A site that mixes charged side chains with exposed nonpolar ones poses a double problem: a binder must cover the greasy groups while compensating the polar groups it takes out of water. The target, a CBS domain containing protein from Alphaproteobacteria, presents such a surface, and the binder is a nanobody. All structures and binding effects here are computed predictions, and none has been measured.

Target sequence: MTPFIAKLIERGCVTVNADSALETVVDMLVKWGIGTVVVADQNMQVLGILSERDIIRHLSKGKTLEGMKAQDLMTAKVITVDQQVTSSELMHLMTKNRIRHVPITKDKKLVGIVSIGDVVKRMLEKYERETELIKQFINS

Starting nanobody: QLQLVESGGGLVQAGGSMRLSCAASRNLEYMQVGWHRQAPGKQRELVAKIVDKNRYYADSVKGRFTISRDNTKNTVYLQMNSLKVEDTAVYYCAANKAYSDDKYWGQGTQVTVSS

This is the structural model for those sequences.
């Protein structure tokens, strides 16, 4: 497990239940200041992922949130990664599948979430370190 | 802006119990909150954290420590049972917005566990 992944697991993630009302999900997204929640059961099994974009797409079809639950709108075929994933693997996975968030699991239980922003930040840090090492080699 | 003040630390014998409190100047309901500790000569380490309804603990304290909070009192607690000499450290309360690297820190409270 890399230090990058360890920090993300320490950070944790925000979850909702499958039967959470969509109005509750919207409220959580706003109050927590986040764009995505993981839908998980009481055993921390990942059931789905639900984003602001999913809700906006639903509303754009002229539909309301009334009577709807997280399970009704979530993406149930969730791409997850385990704790041994690398930032490079995440970048490829996220760009290939056009996804912005990936739940992280350990022993099939949810332990964290990674965003494309997290991966980009990590890749920039690696680039900056590599550039500094090259400068040191050239100047030695 | 957000101020955190720890209390409840002190001297305790090994095997004993202690409860730390962290009073916040603002509502913590939609913040990630936790406790860190720093033993002499060591780096600060996460002890326990609450993210919404989920609680996370360092392996060294699982089963002995319980983190909780009371949003009506803007307070976070750390119940420490079965204390060991190696739990001796300054304990810091921390809070941050979801997924933010920027944390608000308290001043710390000393916990000393004697053998």
């Amino acid at each position: 497990m890399t230090p990058f992944i360890a920090k993300l697991i320490e950070r944790g993630c925000v979850t909702v239940n499958a039967d959470s009302a969509l109005e509750t999900v919207v409220d959580m997204l706003v109050k927590w200041g986040i764009g995505t929640v993981v839908v998980a059961d009481q055993n921390m099994q990942v059931l789905g992922i639900l984003s602001e974009r999913d809700i906006i797409r639903h509303l754009s079809k002229g539909k309301t949130l009334e009577g709807m639950k997280a399970q009704d709108l979530m993406t149930a075929k969730v791409i997850t990664v385990d704790q041994q994933v690398t930032s490079s693997e995440l970048m490829h996975l996220m760009t290939k599948n056009r996804i912005r968030h990936v739940p992280i699991t350990k022993d099939k239980k949810l332990v964290g979430i990674v965003s494309i922003g997290d991966v980009v930040k990590r890749m920039l840090e690696k680039y900056e370190r590599e550039t500094e090492l090259i400068k040191q080699f050239i100047n030695s | 802006q957000l101020q955190l003040v720890e209390s409840g630390g002190g001297l305790v014998q090994a095997g004993g119990s202690m409860r730390l409190s962290c009073a916040a100047s603002r509502n913590l309901e939609y913040m990630q909150v936790g406790w860190h500790r720093q033993a002499p000569g060591k780096q600060r380490e996460l002890v326990a954290k609450i993210v919404d309804k989920n609680r996370y603990y360092a392996d060294s304290v699982k089963g002995r420590f319980t983190i909780s909070r009371d949003n009506t009192k803007n307070t976070v607690y750390l119940q420490m049972n079965s204390l060991k000499v190696e739990d001796t450290a300054v304990y810091y309360c921390a809070a941050n917005k979801a997924y933010s690297d920027d944390k608000y820190w308290g001043q710390g409270t000393q916990v000393t566990v004697s053998s």

Numbering is sequential along each chain, with no antibody scheme. Initially, the binder's Tyr30 and Asp52 lie against target Trp32, its Gln32 and Tyr99 meet the stretch from Arg11 to Val14, and its Asp101 pairs with Lys121. Each mutant is compared with the parent sequence, meaning the best design so far.

## Mutant 1: Y30L+D101Q

Computed binding goes down with Y30L+D101Q. In the parent sequence, Tyr30 of CDR1 rests on target Lys31 and Trp32, while Asp101 of CDR3 forms a salt bridge with target Lys121. The mutant cannot be placed reliably. Losing either the ring or the charge could be responsible.

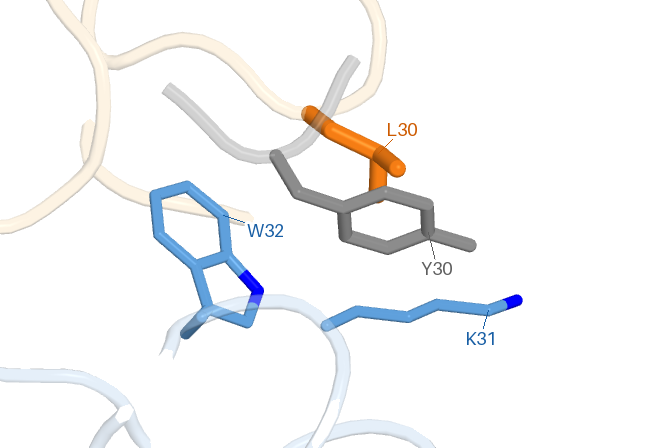
Y30L beside target Lys31 and Trp32, with the old side chain gray, the new one orange and target residues blue. Here and below, any dashes link polar atoms that lie close in one sampled model; the description keeps to bonds found in a majority of the models.

## Mutant 2: Y56M+Y99L

Y56M+Y99L is predicted to be deleterious. Tyr56 in CDR2 only grazes target Gly12 and Cys13, whereas Tyr99 in CDR3 contacts target Arg11, Cys13, Ile34 and Ile113 and hydrogen-bonds to the Val14 backbone. With both rings gone, no dependable pose emerges, and neither replacement can be singled out.

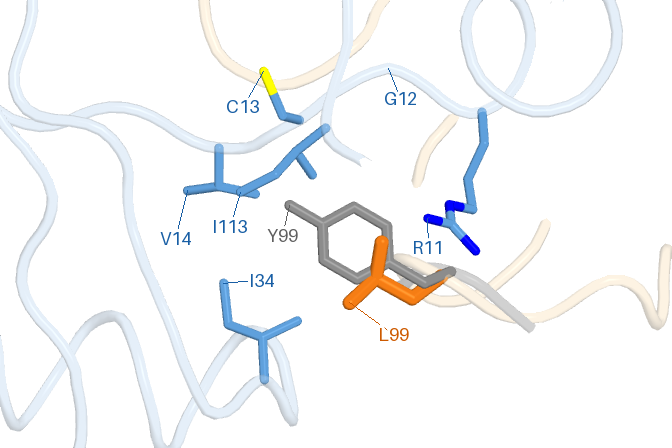
Y99L with target Arg11, Cys13, Val14, Ile34 and Ile113.

## Mutant 3: N54D

N54D is expected to reduce affinity. Asn54 in CDR2 lies against target Met44, and the mutant's position is uncertain. Aspartate keeps the shape but adds a charge and removes a hydrogen-bond donor, which may be costly beside a nonpolar side chain.

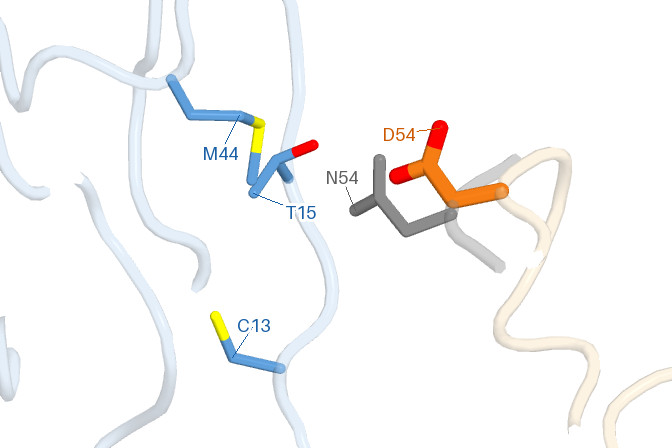
N54D near target Cys13, Thr15 and Met44.

## Mutant 4: Y99G

Y99G is predicted to be neutral, so the parent sequence stays. Glycine gives up the tyrosine's broad contacts and just brushes target Arg11. Meanwhile, binder Val51 gains contact with target Val14 and Trp32, and binder Lys53 hydrogen-bonds to target Asn17. The ring appears dispensable, perhaps because CDR2 compensates.

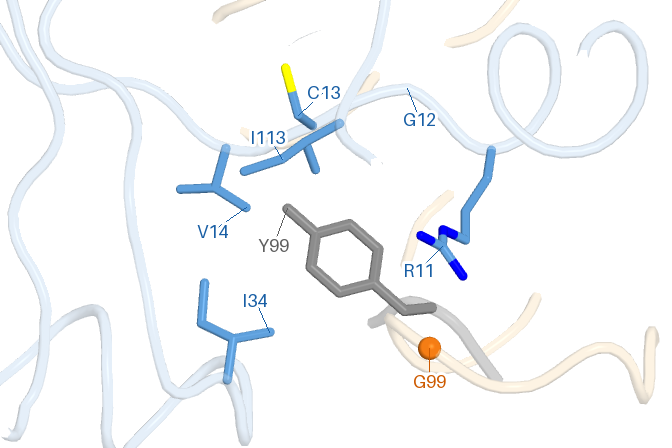
Y99G with target Arg11, Cys13, Val14, Ile34 and Ile113.

## Mutant 5: V51T+Y99N

V51T+Y99N brings a predicted loss, with no trustworthy pose. Val51 in CDR2 originally touches target Cys13, and threonine swaps one of its methyl groups for a hydroxyl. Since position 99 can spare its ring, added polarity at 51 is a plausible cause, although asparagine may carry its own penalty.

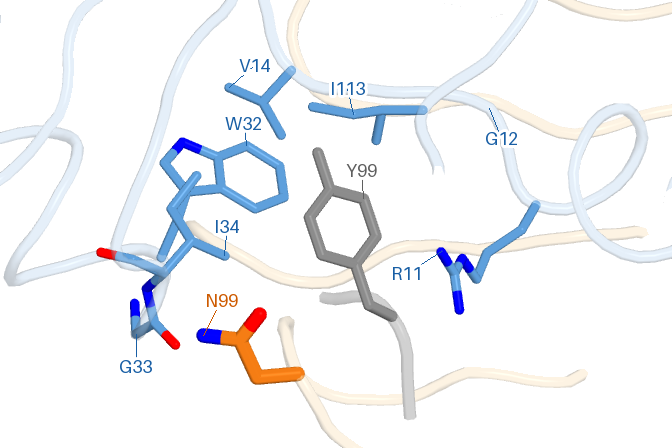
Y99N, overlaid on the parent's pose, near target Arg11, Val14, Trp32, Ile34 and Ile113.

## Mutant 6: Y30E+Y56F

The pair Y30E+Y56F is predicted to be harmful. Glutamate could in principle pair with target Lys31, but it lacks the flat face that Tyr30 offers target Trp32. That seems a bigger change than removing the hydroxyl from peripheral Tyr56, though the uncertain pose cannot confirm it.

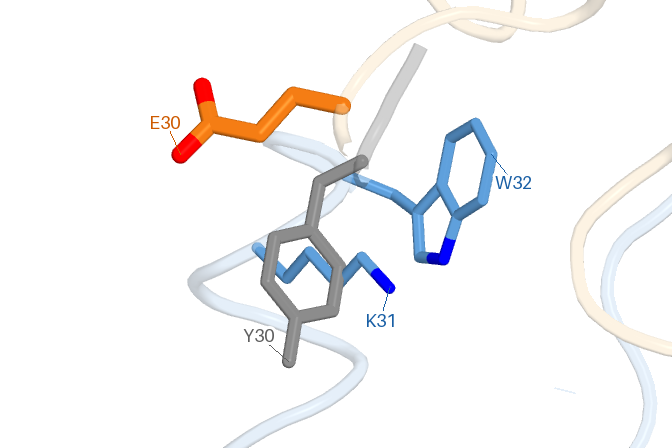
Y30E beside target Lys31 and Trp32.

## Mutant 7: A98I

A98I gives a large predicted gain and enters the parent sequence. Ala98 in CDR3 scarcely reaches target Trp32 and Ile34, whereas isoleucine settles against target Arg11. The larger, branched side chain probably fills space that alanine leaves empty. Binder Lys49 also gains a salt bridge to target Glu10, and binder Val51 and Asp52 meet target Gly12 and Val14, respectively. Binder Tyr99 lets go of target Cys13, Val14 and Ile113, again suggesting that those contacts are expendable.

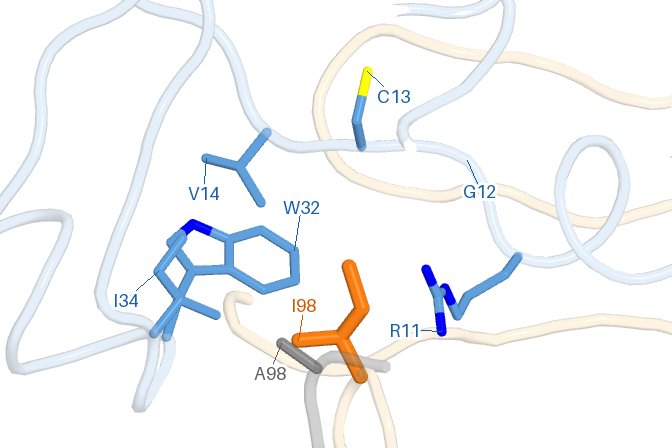
A98I among target Arg11, Gly12, Cys13, Val14, Trp32 and Ile34.

## Mutant 8: Y30F+Y99R

Computed binding holds about steady with Y30F+Y99R, and neither replacement is kept. Phe30 covers target Lys31 and Trp32 as tyrosine does, suggesting that the ring matters more than its hydroxyl. Binder Arg99 retains contact with target Ile34 but not Arg11.

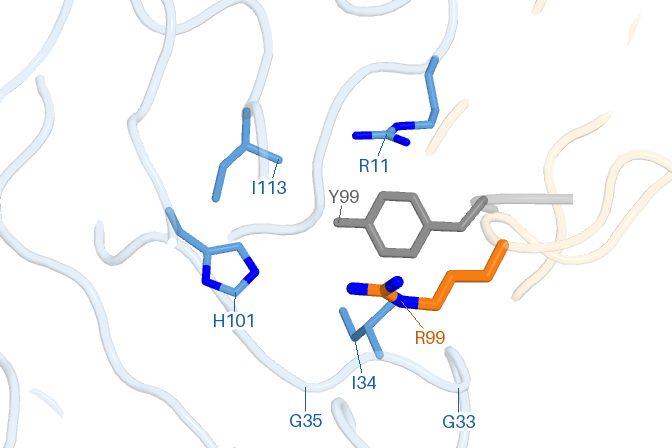
Y99R near target Arg11, Gly33, Ile34 and Ile113.

## Mutant 9: Y30N+D101W

With Y30N+D101W, computed binding goes down. Asn30 keeps target Lys31 but loses Trp32. Trp101 trades the salt bridge to target Lys121 for contact with Phe4, Lys7, Leu8, Arg11 and Asp118. The binder shifts, gaining hydrogen bonds to target Ile9 and Glu10 but losing its salt bridge to the latter. The new contacts apparently fail to repay what is lost.

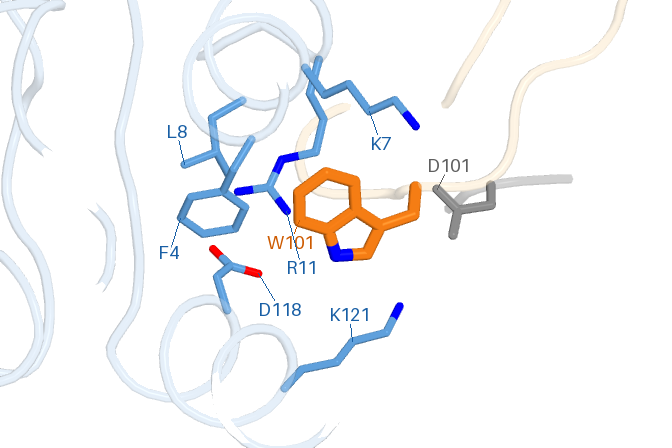
D101W among target Phe4, Lys7, Leu8, Arg11, Asp118 and Lys121.

## Mutant 10: K103Y

K103Y is predicted to be harmless but brings no gain, and the parent sequence stands. Neither side chain at this CDR3 position makes a lasting target contact. The salt bridge between binder Lys49 and target Glu10 disappears at little apparent cost.

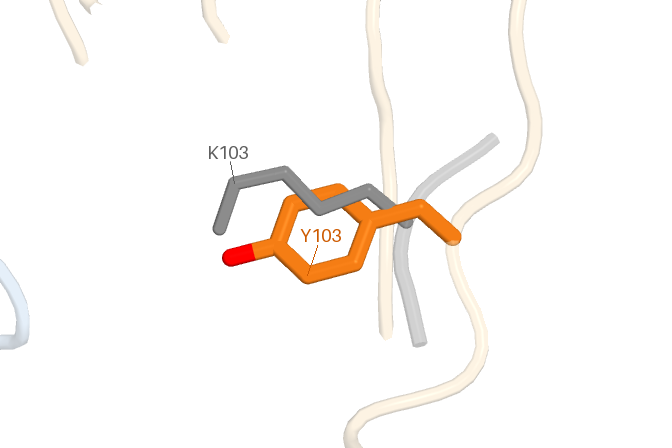
K103Y, with no target residue near enough to draw.

## Mutant 11: Q32L+K53H

Q32L+K53H is expected to reduce affinity sharply. Binder Gln32 in CDR1 hydrogen-bonds to the backbone of target Arg11, while leucine can only lean on that residue. In CDR2, His53 loses the lysine's faint contact with target Thr15 and Asn17. That loop also loses contacts with target Glu10, Gly12 and Val14, although binder Ile98 gains target Cys13. An unsatisfied backbone group is a likely cost, but neither replacement is tested alone.

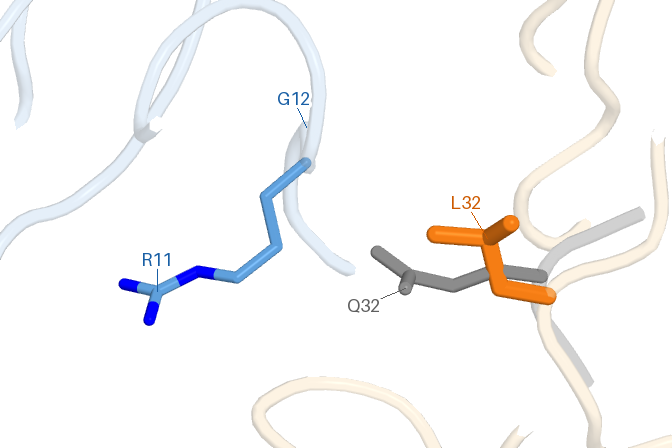
Q32L beside target Arg11 and Gly12.

## Mutant 12: Y30L+N54S

A large predicted loss follows Y30L+N54S, and the binder finds no convincing position. Leucine removes the ring lying on target Lys31 and Trp32. Asn54 hydrogen-bonds to the target Cys13 backbone in the current parent sequence, and serine may be too short to do so.

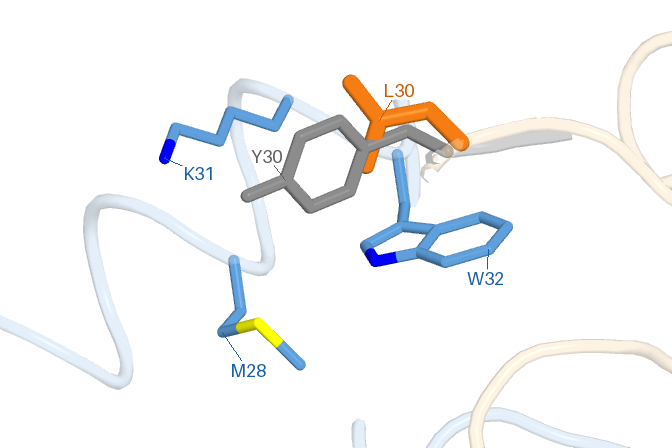
Y30L near target Met28, Lys31 and Trp32.

## Mutant 13: Y99Q+K103Y

Y99Q+K103Y is predicted to be beneficial, and both replacements are carried forward. Gln99 keeps target Ile34 and exchanges Arg11 for Ile113, while Tyr103 skims target Glu10 and Arg11. The pose shifts, letting binder Gln32, Lys49 and Asn96 hydrogen-bond to the backbones of target Glu10, Ile9 and Arg11, respectively. These bonds may outweigh the contacts lost at target Glu10 and Gly12. Since K103Y alone is neutral, the gain seems to need Y99Q, by itself or in combination.

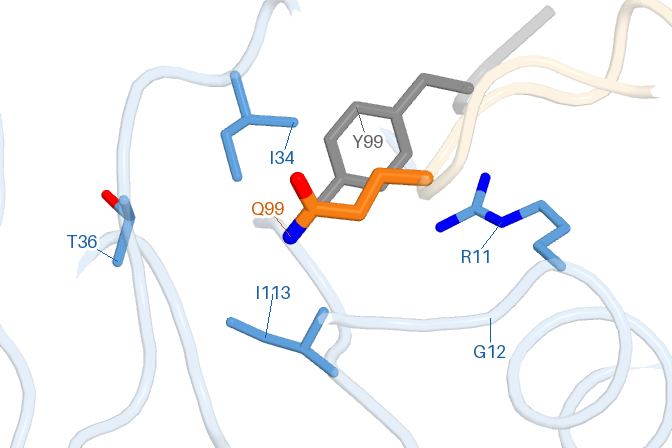
Y99Q near target Arg11, Gly12, Ile34, Thr36 and Ile113.

## Mutant 14: N96L+Q99K

Computed binding goes up with N96L+Q99K, which becomes the parent sequence. In CDR3, Leu96 replaces a hydrogen bond to the target Arg11 backbone with packing against that residue, and Lys99 touches target Gly33 instead of Ile34 and Ile113. Framework His36 and Leu46 meet target Glu10 and binder Val51 reaches target Val14, while binder Ile98 leaves target Gly12 through Val14. Leucine may suit the hydrocarbon stem of arginine, but its share of the gain is unresolved.

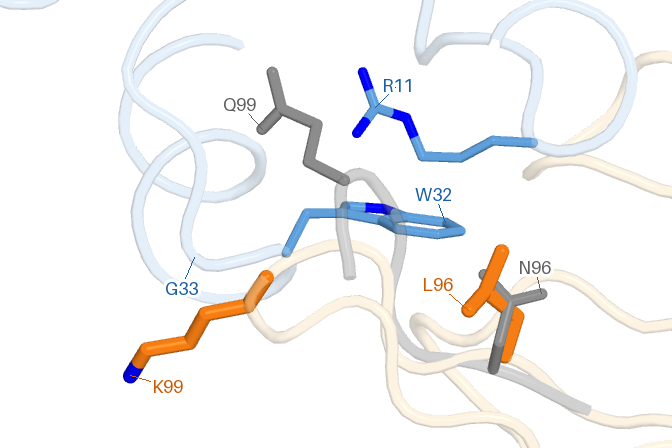
Q99K and N96L with target Arg11, Trp32 and Gly33, the old binder overlaid on the new pose.

## Mutant 15: Y30G+Y56R

Y30G+Y56R is predicted to be strongly deleterious. Glycine leaves no side chain to cover target Lys31 and Trp32, and arginine puts a charge where Tyr56 now rests on target Met44. Either could explain why the mutant has no reliable pose.

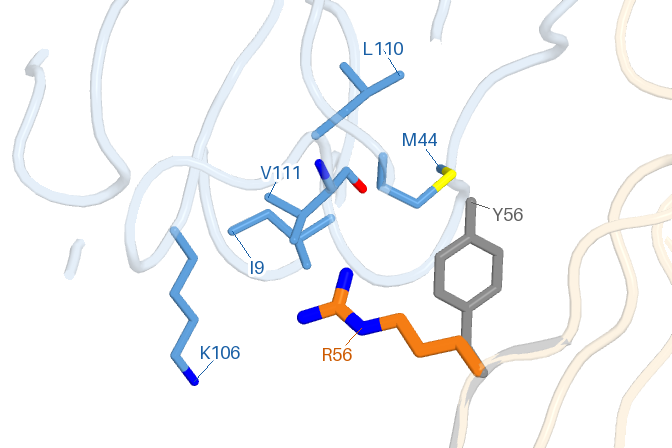
Y56R, overlaid on the parent's pose, near target Ile9, Met44, Lys106, Leu110 and Val111.

## What the predictions favor

The best design is mutant 14, which carries N96L+A98I+Y99K+K103Y and ranks far above the start in computed binding.

Final sequence: QLQLVESGGGLVQAGGSMRLSCAASRNLEYMQVGWHRQAPGKQRELVAKIVDKNRYYADSVKGRFTISRDNTKNTVYLQMNSLKVEDTAVYYCAALKIKSDDYYWGQGTQVTVSS

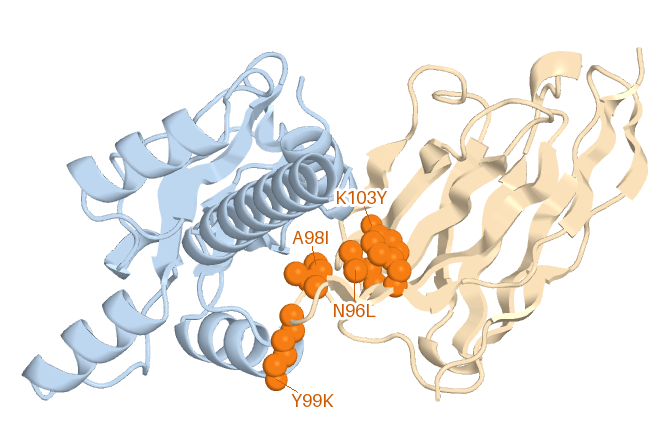
The final complex, with the target pale blue, the binder pale orange and side chains that differ from the start as orange spheres.

The predictions favor nonpolar packing around target Arg11 and Trp32. Binder Ile98 touches both in the final model and has the clearest support, with Leu96 also on Arg11 and Val51 also on Trp32. Position 30 appears to need an aromatic ring: every mutant without one fares worse, though each carries a second replacement.

Around this core, the favored polar groups are binder Gln32 and Lys49, which hydrogen-bond to the target backbone from Ile9 to Arg11, and a neutral Asn54, which bonds to target Thr15 and joins Tyr56 against target Met44. Binder Tyr103 ends up hydrogen-bonded to target Glu10, and binder Asp101 pairs with target Arg11 despite the nearby negative charge of Asp118. Position 99 accepts very different side chains.

The predictions argue against aspartate at binder position 54 and, less directly, against removing the ring at 30, the amide at 32 or the nonpolar character of 51.